# Antibody Fv designs against a bacterial DUF2442 domain-containing protein

Target, a bacterial DUF2442 domain-containing protein: MNPRVKSVVPNKDFTLTVTFTNGEIGVLDMKPYLEIGIFKELKNWSLFSTVKPFMGTVQWIHDQDLCPDTVYLESSKLNLSGLAKTPGV

Starting Fv (heavy chain H: and light chain L:, each numbered sequentially): VH: QVQLQQSGPRLVRPSQTLSLTCAISGDSASANILGWSWIRQSPSRGLEWLGRTSPRSDGSNDYAVSVKSRITVNPDTSRNQFTLQLNSVTPEDTALYYCARALRISDDGSYIFIYWGQGTLVTVSS VL: QSALTQPASVSGSPGQSITISCTGTSSDVGDFDYVSWYQQHPDKAPKVLLYEATMQLSGVSSRFSGSKSGNTASLTISGLQAEDQADYHCSSYVDSGLEVFGGGTKLTVL

Folding the sequences together gives this model.
């Protein structure tokens, strides 16, 4: 099962910084979605910045949401190797 | 692998300006979302945050109250560099100085410092 | 800027559990989950272990756990190992964009 969203920060370049339940941190580029249906209005920063964690994914004020697996799989993960890695034993 | 390489003088006289430079190499994929921060460490004060690029994206910076009147930080994204200038230094400014990349992890502005430089020990004395 | 209070030192034997406290006020610890924990070995830069009081970064050992009660955040290290001997720092974001650190705790493994 893919990790779920724990927190989200909207960025002014219309990306999202997302933390996941497994401790990964990623960046999701929302710009492709802003050309699609109910997401089009999110080109307005006032609406884009309403994003919040919801049911393991993200949701905006007018109930726009993404599949949780899509959020995880499409997010570019930050390289945390060597910063926080400690052998589990 | 992301690395932050610091450079700058190790000895500065009182009343002069302390200038340090931090350069990033390796991973630039996250450069647009990471801020720059300076943190110093001394035996008497421990870790002390000095300043950071603003999360508001308007180019303004946040500075610790203790140094706000003397500090300037300057990002240079075209060179992947970040500089610290601290004016009118005194021996109280003697410390190990770190640059760090700051990540905003919550909507209300919470940050973590995920990549750190190697540290530069700066001594302020005559 | 305000300081977070940590014990100056703690010690433990291999295999034991230890807890390091980080005490502030309602505005920096109590009301919000802004606390992070950093481990620093001698002559090395700090590295982040936990954020938002309880969240482990990917790859951090499950032996490191965090909790918060009232105005005190705690780092617990279980199954103490020799390589855990280091300085530990808590930090928190405070209103108006400021960051504060605790005074640091030196952990000695006996």

All structures and effects on binding described here are computed, not measured in experiments.

## Design 1

Changing L:Glu52 to Thr in CDR-L2 leaves predicted binding about the same. The glutamate forms a salt bridge with target Lys6, whereas the shorter, neutral threonine makes no persistent contact. Elsewhere, L:Tyr51 gains packing against target Ile25 and H:Tyr115 loses it against target Leu83. The salt bridge therefore seems dispensable, or its loss is offset. The starting Fv remains the current lead.

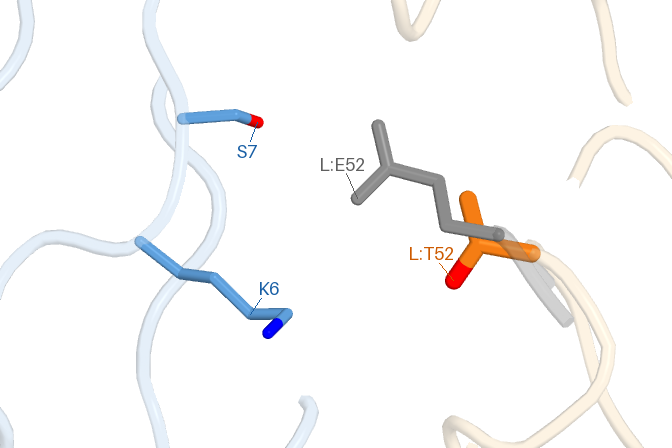
L:Glu52 to Thr beside target Lys6 and Ser7, with the old side chain gray, the new one orange and target residues blue. These views use one predicted model apiece and draw its polar contacts as dashes; the discussion ignores those that don't recur across predictions.

## Design 2

With H:Ile105 to Leu, H:Asp108 to Arg and H:Ser110 to Tyr, all in CDR-H3, the design ranks worse. In the current lead, the backbone of H:Ile105 hydrogen-bonds to target Ser7, and the other two residues have no stable partner. The variant cannot be placed reliably on the target, so its contacts cannot show which change is responsible. None is kept.

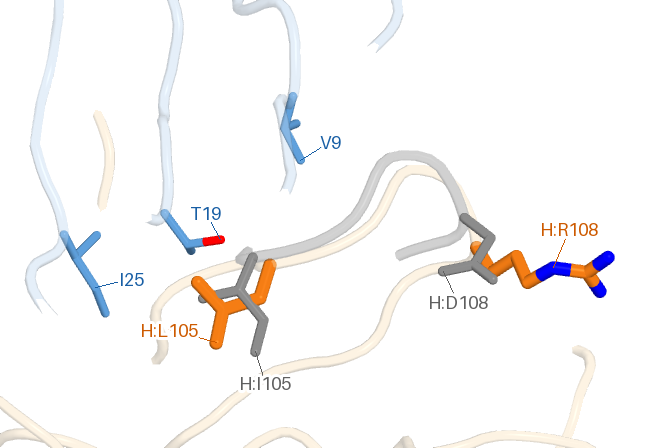
H:Ile105 to Leu and H:Asp108 to Arg, with target Val9, Thr19 and Ile25.

## Design 3

Pairing H:Arg104 to Lys in CDR-H3 with L:Ser58 to Asn in CDR-L2 leaves computed binding essentially level. Lysine rests against target Val9 as arginine did, plausibly because both have a long aliphatic stem. L:Asn58 still lies against target Glu24 but lacks the serine's main-chain hydrogen bond with target Gly23. H:Ser30 also leaves target Leu78, and H:Tyr115 loses its hydrogen bond to target Asn79. The contacts do not explain why these losses cost so little. The current lead stands.

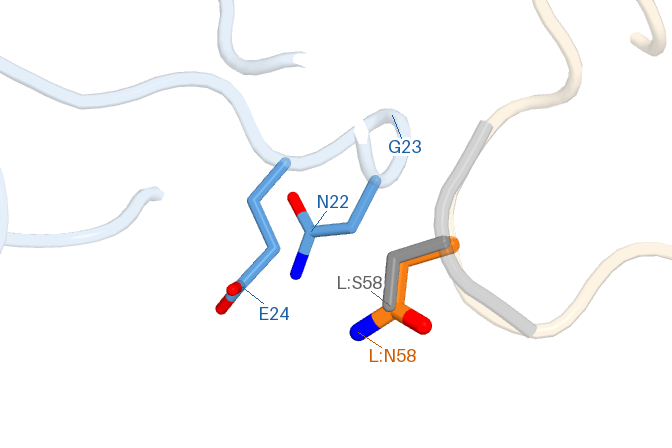
L:Ser58 to Asn near target Asn22, Gly23 and Glu24.

## Design 4

When H:Leu103 to Asp and H:Asp107 to Thr are made together in CDR-H3, predicted affinity decreases sharply. H:Leu103 originally sits against target Ile25 and Leu78, while H:Asp107 only grazes target Val9 and Pro10. No dependable binding mode emerges for the variant. Burying a carboxylate against hydrophobic side chains is a likely cause, although the changes are not separated here. The design is discarded.

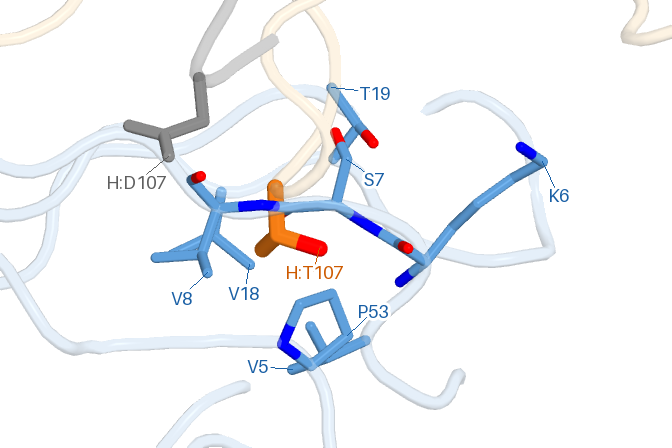
H:Asp107 to Thr, superimposed on the earlier design's pose, with target residues including Lys6, Ser7, Val8 and Thr19.

## Design 5

L:Gln56 to Glu and L:Ser58 to Gln, both in CDR-L2, give a design that ranks about equal to the current lead. L:Glu56 stays at the margin, near target Gly23. L:Gln58 preserves the backbone hydrogen bond with that glycine and the packing against target Glu24, suggesting that this site accepts different polar side chains. Packing is redistributed elsewhere without net benefit, and neither change is adopted.

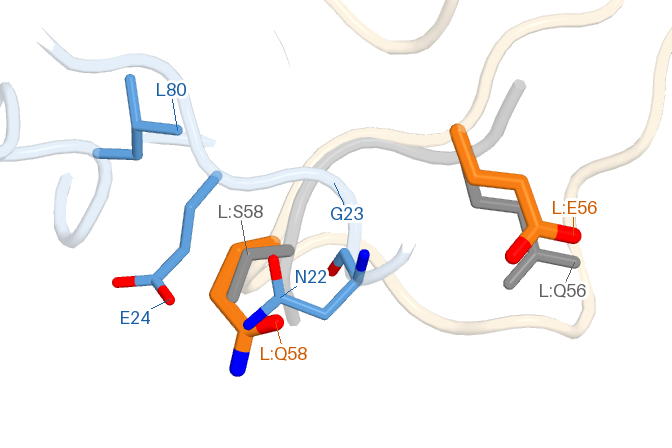
L:Ser58 to Gln and L:Gln56 to Glu, with target Asn22, Gly23, Glu24 and Leu80.

## Design 6

With H:Arg104 to Leu and H:Asp107 to Thr in CDR-H3, the modelled interface improves. Leucine maintains the contact with target Val9, and threonine now packs against that valine, which aspartate only brushed. Uncharged neighbours probably suit this hydrophobic strand residue, though neither change can be credited alone. L:Tyr51 also gains a hydrogen bond to the backbone of target Gly23 as L:Ser58 loses its own. This design becomes the current lead.

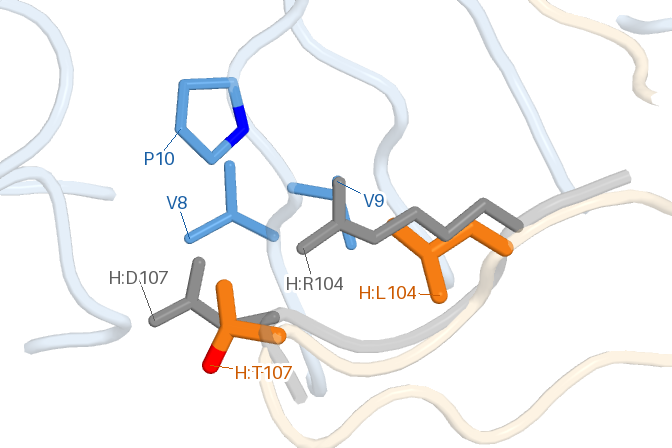
H:Asp107 to Thr and H:Arg104 to Leu beside target Val8, Val9 and Pro10.

## Design 7

After H:Asn32 to Arg in CDR-H1 and H:Tyr115 to His in CDR-H3, predicted binding is weaker. Arginine, like asparagine, has only limited contact with target Asp13. The tyrosine hydrogen-bonds to the backbone of target Asn79, whereas histidine merely skims target Leu80. The shorter side chain may be unable to reach that backbone, which could account for the decline. Both changes are dropped.

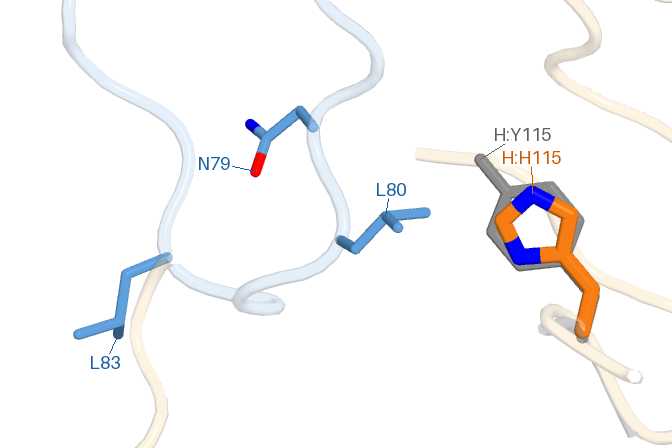
H:Tyr115 to His with target Asn79, Leu80 and Leu83.

## Design 8

Combining H:Ser57 to Gln in CDR-H2 with L:Met55 to Thr and L:Leu57 to Tyr in CDR-L2 gives a design that ranks far worse. Beforehand, H:Ser57 contacts target Lys12, L:Met55 lies along target Lys6, and L:Leu57 sits against target Ile25 and Leu80. The variant's position on the target is uncertain. Tyrosine may crowd the leucine's hydrophobic site, or threonine may be too short to replace methionine, but both ideas are conjecture. The current lead is retained.

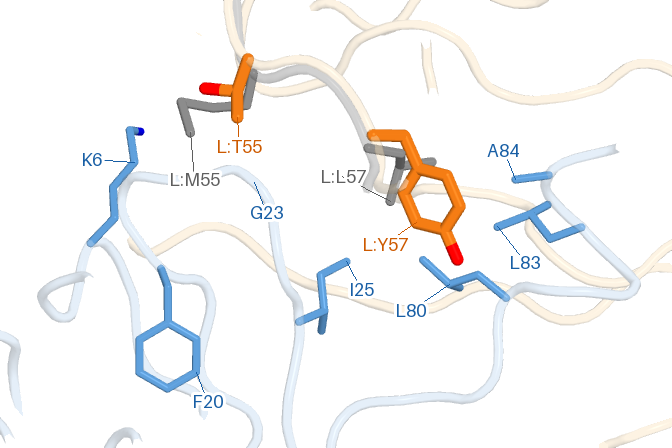
L:Leu57 to Tyr and L:Met55 to Thr, overlaid on the earlier design's pose, with target residues including Lys6, Ile25 and Leu80.

## Design 9

H:Leu103 to Val and H:Tyr115 to Ala are introduced in CDR-H3, and computed binding goes down. Valine contacts target Leu78 instead of the leucine's partners, target Thr17 and Ile25. Alanine loses the hydrogen bond to target Asn79 and finds no lasting contact. The Fv shifts, bringing H:Gln1 against that asparagine. Together with design 7, this suggests that the tyrosine matters, although neither design isolates it. The pair is not carried forward.

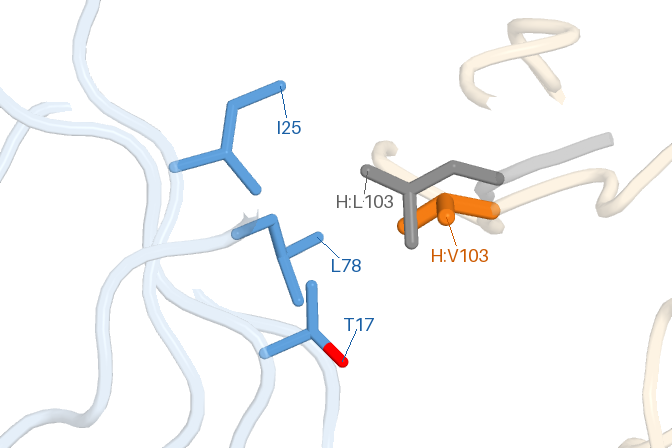
H:Leu103 to Val among target Thr17, Ile25 and Leu78.

## Design 10

With H:Leu104 to Ile in CDR-H3 and L:Gln56 to Asn in CDR-L2, the modelled interface deteriorates. Isoleucine only grazes target Val9 and Thr17, where leucine packed against the valine, and H:Thr107 loses its packing there too. L:Asn56 remains as peripheral as the glutamine. Branching closer to the backbone may therefore fit poorly at H:104, even with hydrophobicity preserved. The current lead is unchanged.

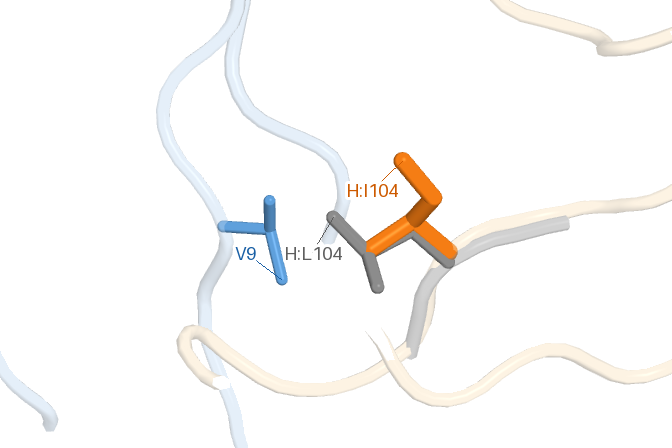
H:Leu104 to Ile next to target Val9.

## Design 11

H:Thr107 to Asp, a reversion in CDR-H3, together with L:Gln56 to Arg in CDR-L2, leaves predicted affinity about where it was. Aspartate exchanges packing against target Val9 for glancing contacts with target Val8, Val9, Pro10 and Lys52. Arginine stays on the fringe of target Asn22 and Gly23, and L:Ser58 regains its backbone hydrogen bond. This hints that H:Leu104 contributes more than H:Thr107 in design 6, unless the light-chain change masks a loss. Neither change is kept.

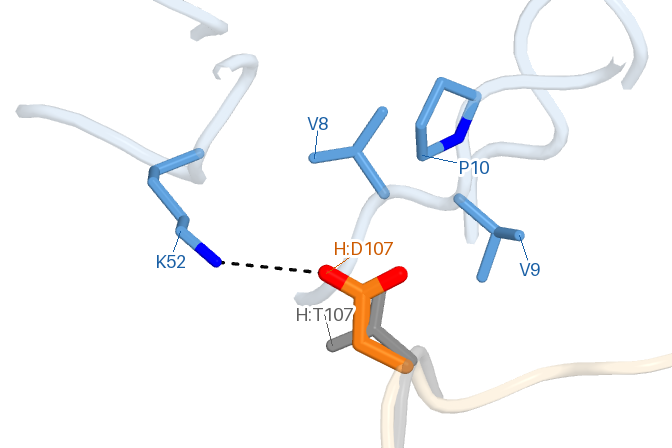
H:Thr107 to Asp with target Val8, Val9, Pro10 and Lys52.

## Design 12

The single change L:Met55 to Leu in CDR-L2 makes predicted binding stronger. Methionine lies against target Lys6; leucine keeps that contact and also meets target Thr21 and Gly23. Its compact, less flexible side chain probably fits this surface more closely. Elsewhere, L:Glu52 gains a hydrogen bond to target Thr19 and H:Tyr115 packs against target Leu83, while H:Thr107 and L:Leu57 lose packing with target Val9 and Ile25, respectively. This design is now the current lead.

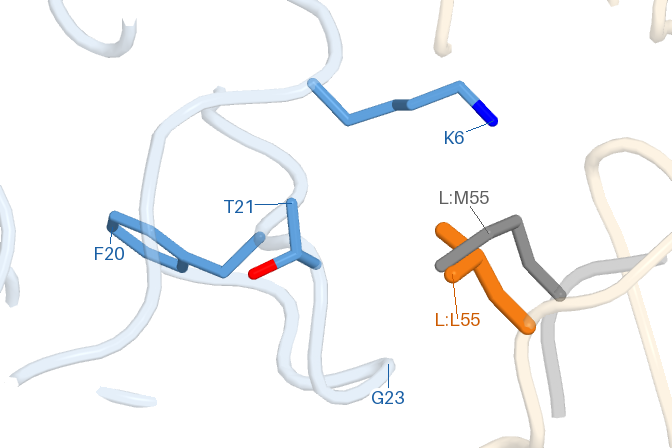
L:Met55 to Leu beside target Lys6, Phe20, Thr21 and Gly23.

## Design 13

On changing H:Ile33 to Arg in CDR-H1, predicted affinity decreases. Arginine retains the isoleucine's contact with target Asn11 and adds packing against target Val27, a salt bridge with target Asp13 and a hydrogen bond to target Thr15. These contacts do not explain the outcome. Possibly, desolvating and immobilizing a long, charged side chain costs more than the new interactions return. Isoleucine stays.

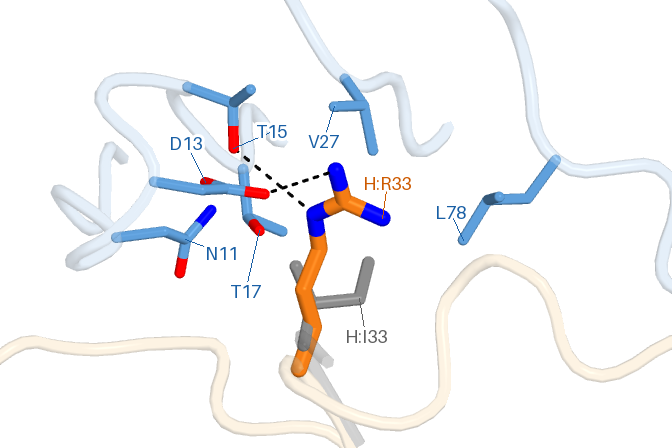
H:Ile33 to Arg with target residues including Asn11, Asp13, Thr15 and Val27.

## Design 14

H:Ile114 to Phe in CDR-H3, L:Asp31 to Arg in CDR-L1 and L:Gln56 to Arg in CDR-L2 are combined, and computed binding goes up. Isoleucine scarcely reaches target Leu80 and Leu83, whereas phenylalanine lies against the target loop at Leu78, Asn79 and Leu80. L:31 has no stable contact before or after, and L:56 remains marginal. The pose moves, with H:Tyr115 gaining a hydrogen bond to the backbone of target Gly82 while H:Asn32 and L:Glu52 lose hydrogen bonds. The aromatic ring covering the loop's leucines is the most plausible cause, but longer-range effects of the arginines cannot be excluded. All three changes enter the current lead.

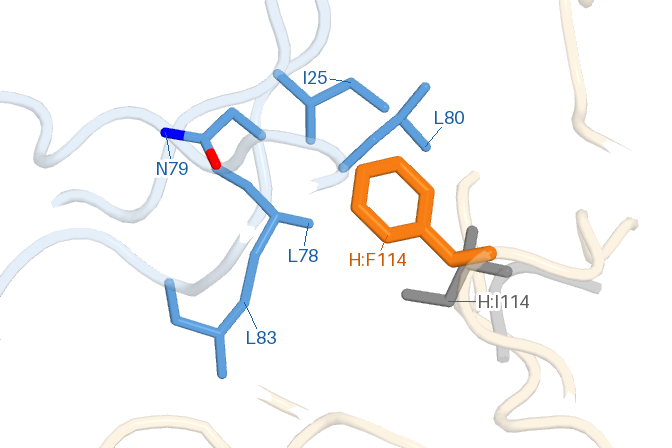
H:Ile114 to Phe with target Ile25, Leu78, Asn79, Leu80 and Leu83.

## Design 15

The design carrying H:Arg56 to Tyr in CDR-H2 ranks worse. Arginine has no persistent target partner, while tyrosine rests against target Lys12. Some contacts return elsewhere, but H:Phe114 loses target Asn79, and H:Tyr115 loses its interactions with target Leu80 and Gly82. The new contact may thus come at the expense of the fit between CDR-H3 and the target loop. Arginine is retained.

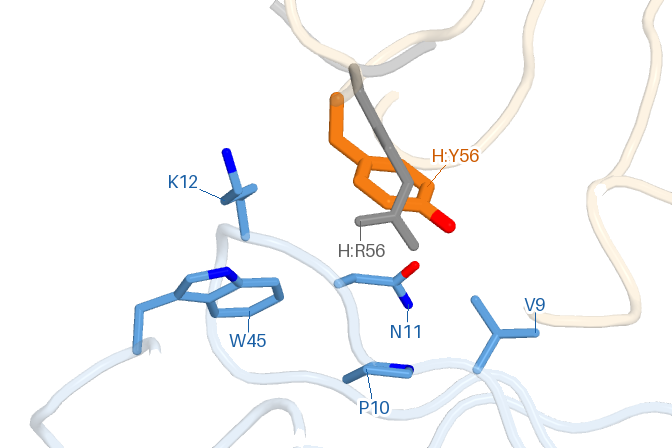
H:Arg56 to Tyr near target Val9, Pro10, Asn11, Lys12 and Trp45.

## Design 16

With H:Ala29 to Ile in CDR-H1 and L:Ala53 to Val in CDR-L2, the modelled interface deteriorates greatly. Neither position engages the target consistently, before or after. Nevertheless the pose changes: H:Phe114 leaves target Leu78 and Asn79, and H:Ile33 leaves target Asn11. New hydrogen bonds from L:Glu52 to target Lys6, Ser7 and Thr19 evidently do not compensate. Added bulk at either site may disturb the packing that positions the binding loops. Both alanines remain.

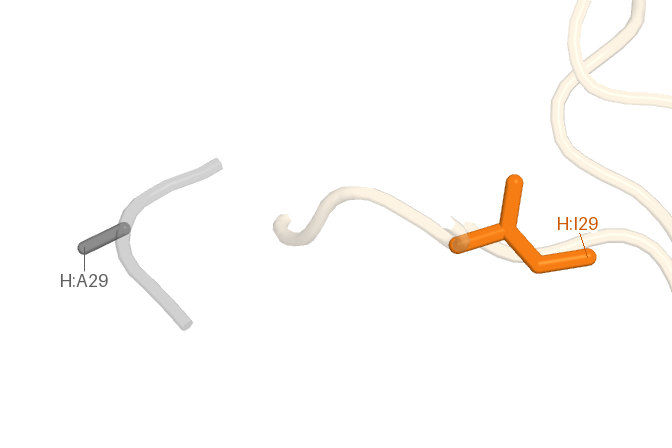
H:Ala29 to Ile, with the old binder superimposed on the new pose and no target residue near enough to be drawn.

## Design 17

When H:Leu103 to Val in CDR-H3 accompanies L:Glu52 to Asp in CDR-L2, predicted affinity increases. Valine keeps the contact with target Leu78 but gives up target Ile25, which H:Ile112 now meets. Aspartate preserves the salt bridge with target Lys6. H:Ile33 gains target Val27, while H:Tyr115 loses target Leu80 and Gly82. The shorter side chains may let their neighbours settle closer, though their contributions are not separated. The same valine appears in design 9, suggesting that the tyrosine's removal or the different background was the problem there. Both changes are carried forward.

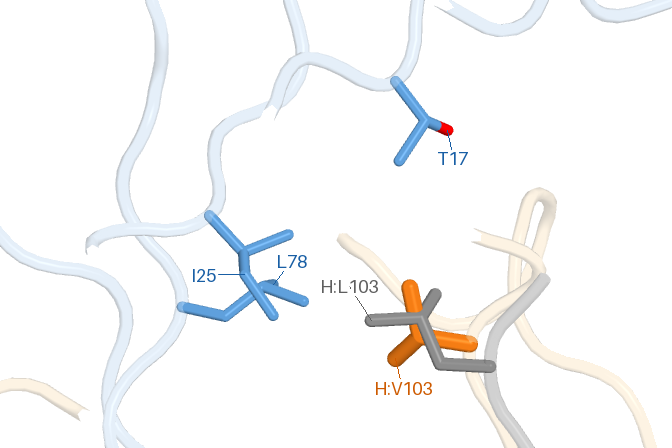
H:Leu103 to Val with target Thr17, Ile25 and Leu78.

## Final design and what the predictions favor

Design 17 is the best overall, ranking far better than the starting Fv, with a confidently predicted interface. It differs from the start at H:Val103, H:Leu104, H:Thr107, H:Phe114, L:Arg31, L:Asp52, L:Leu55 and L:Arg56.

Final Fv: VH: QVQLQQSGPRLVRPSQTLSLTCAISGDSASANILGWSWIRQSPSRGLEWLGRTSPRSDGSNDYAVSVKSRITVNPDTSRNQFTLQLNSVTPEDTALYYCARAVLISTDGSYIFFYWGQGTLVTVSS VL: QSALTQPASVSGSPGQSITISCTGTSSDVGRFDYVSWYQQHPDKAPKVLLYDATLRLSGVSSRFSGSKSGNTASLTISGLQAEDQADYHCSSYVDSGLEVFGGGTKLTVL

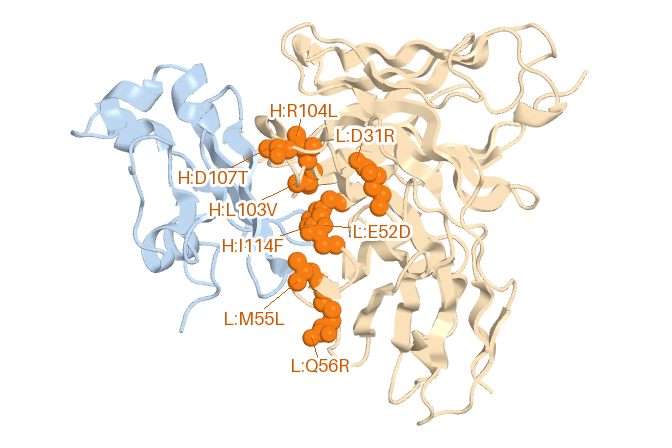
The final complex, with the target pale blue, the binder pale orange and side chains that differ from the start as orange spheres.

The predictions favor well-fitted hydrophobic coverage of the target's strands and its loop at Leu78 to Leu80, although most individual preferences are inferred from combined changes. The patch formed by target Ile25, Leu78 and Leu80 suits an aromatic ring at H:114 and aliphatic residues at H:103, H:112 and L:57, supported by framework residues L:Lys47, L:Val48 and L:Tyr51. Leucine is favored at H:104, against target Val9, and at L:55, against target Lys6. At H:33, near target Asn11 and Val27, isoleucine is preferred to arginine.

Among polar contacts, the best-ranked model keeps H:Tyr115 bonded to the backbone of target Asn79, L:Tyr51 to that of target Gly23, and the H:Ile105 backbone to target Ser7. An acid at L:52 pairs with target Lys6 but appears optional, and L:56 and L:58 tolerate several polar residues.

The predictions argue against aspartate at H:103, isoleucine at H:104, smaller replacements for H:Tyr115, tyrosine at H:56, and enlarging H:Ala29 and L:Ala53 together. They also disfavor the combined changes at H:105, H:108 and H:110, and those at H:57, L:55 and L:57. On this target, additional salt bridges and hydrogen bonds do not by themselves make predicted binding stronger.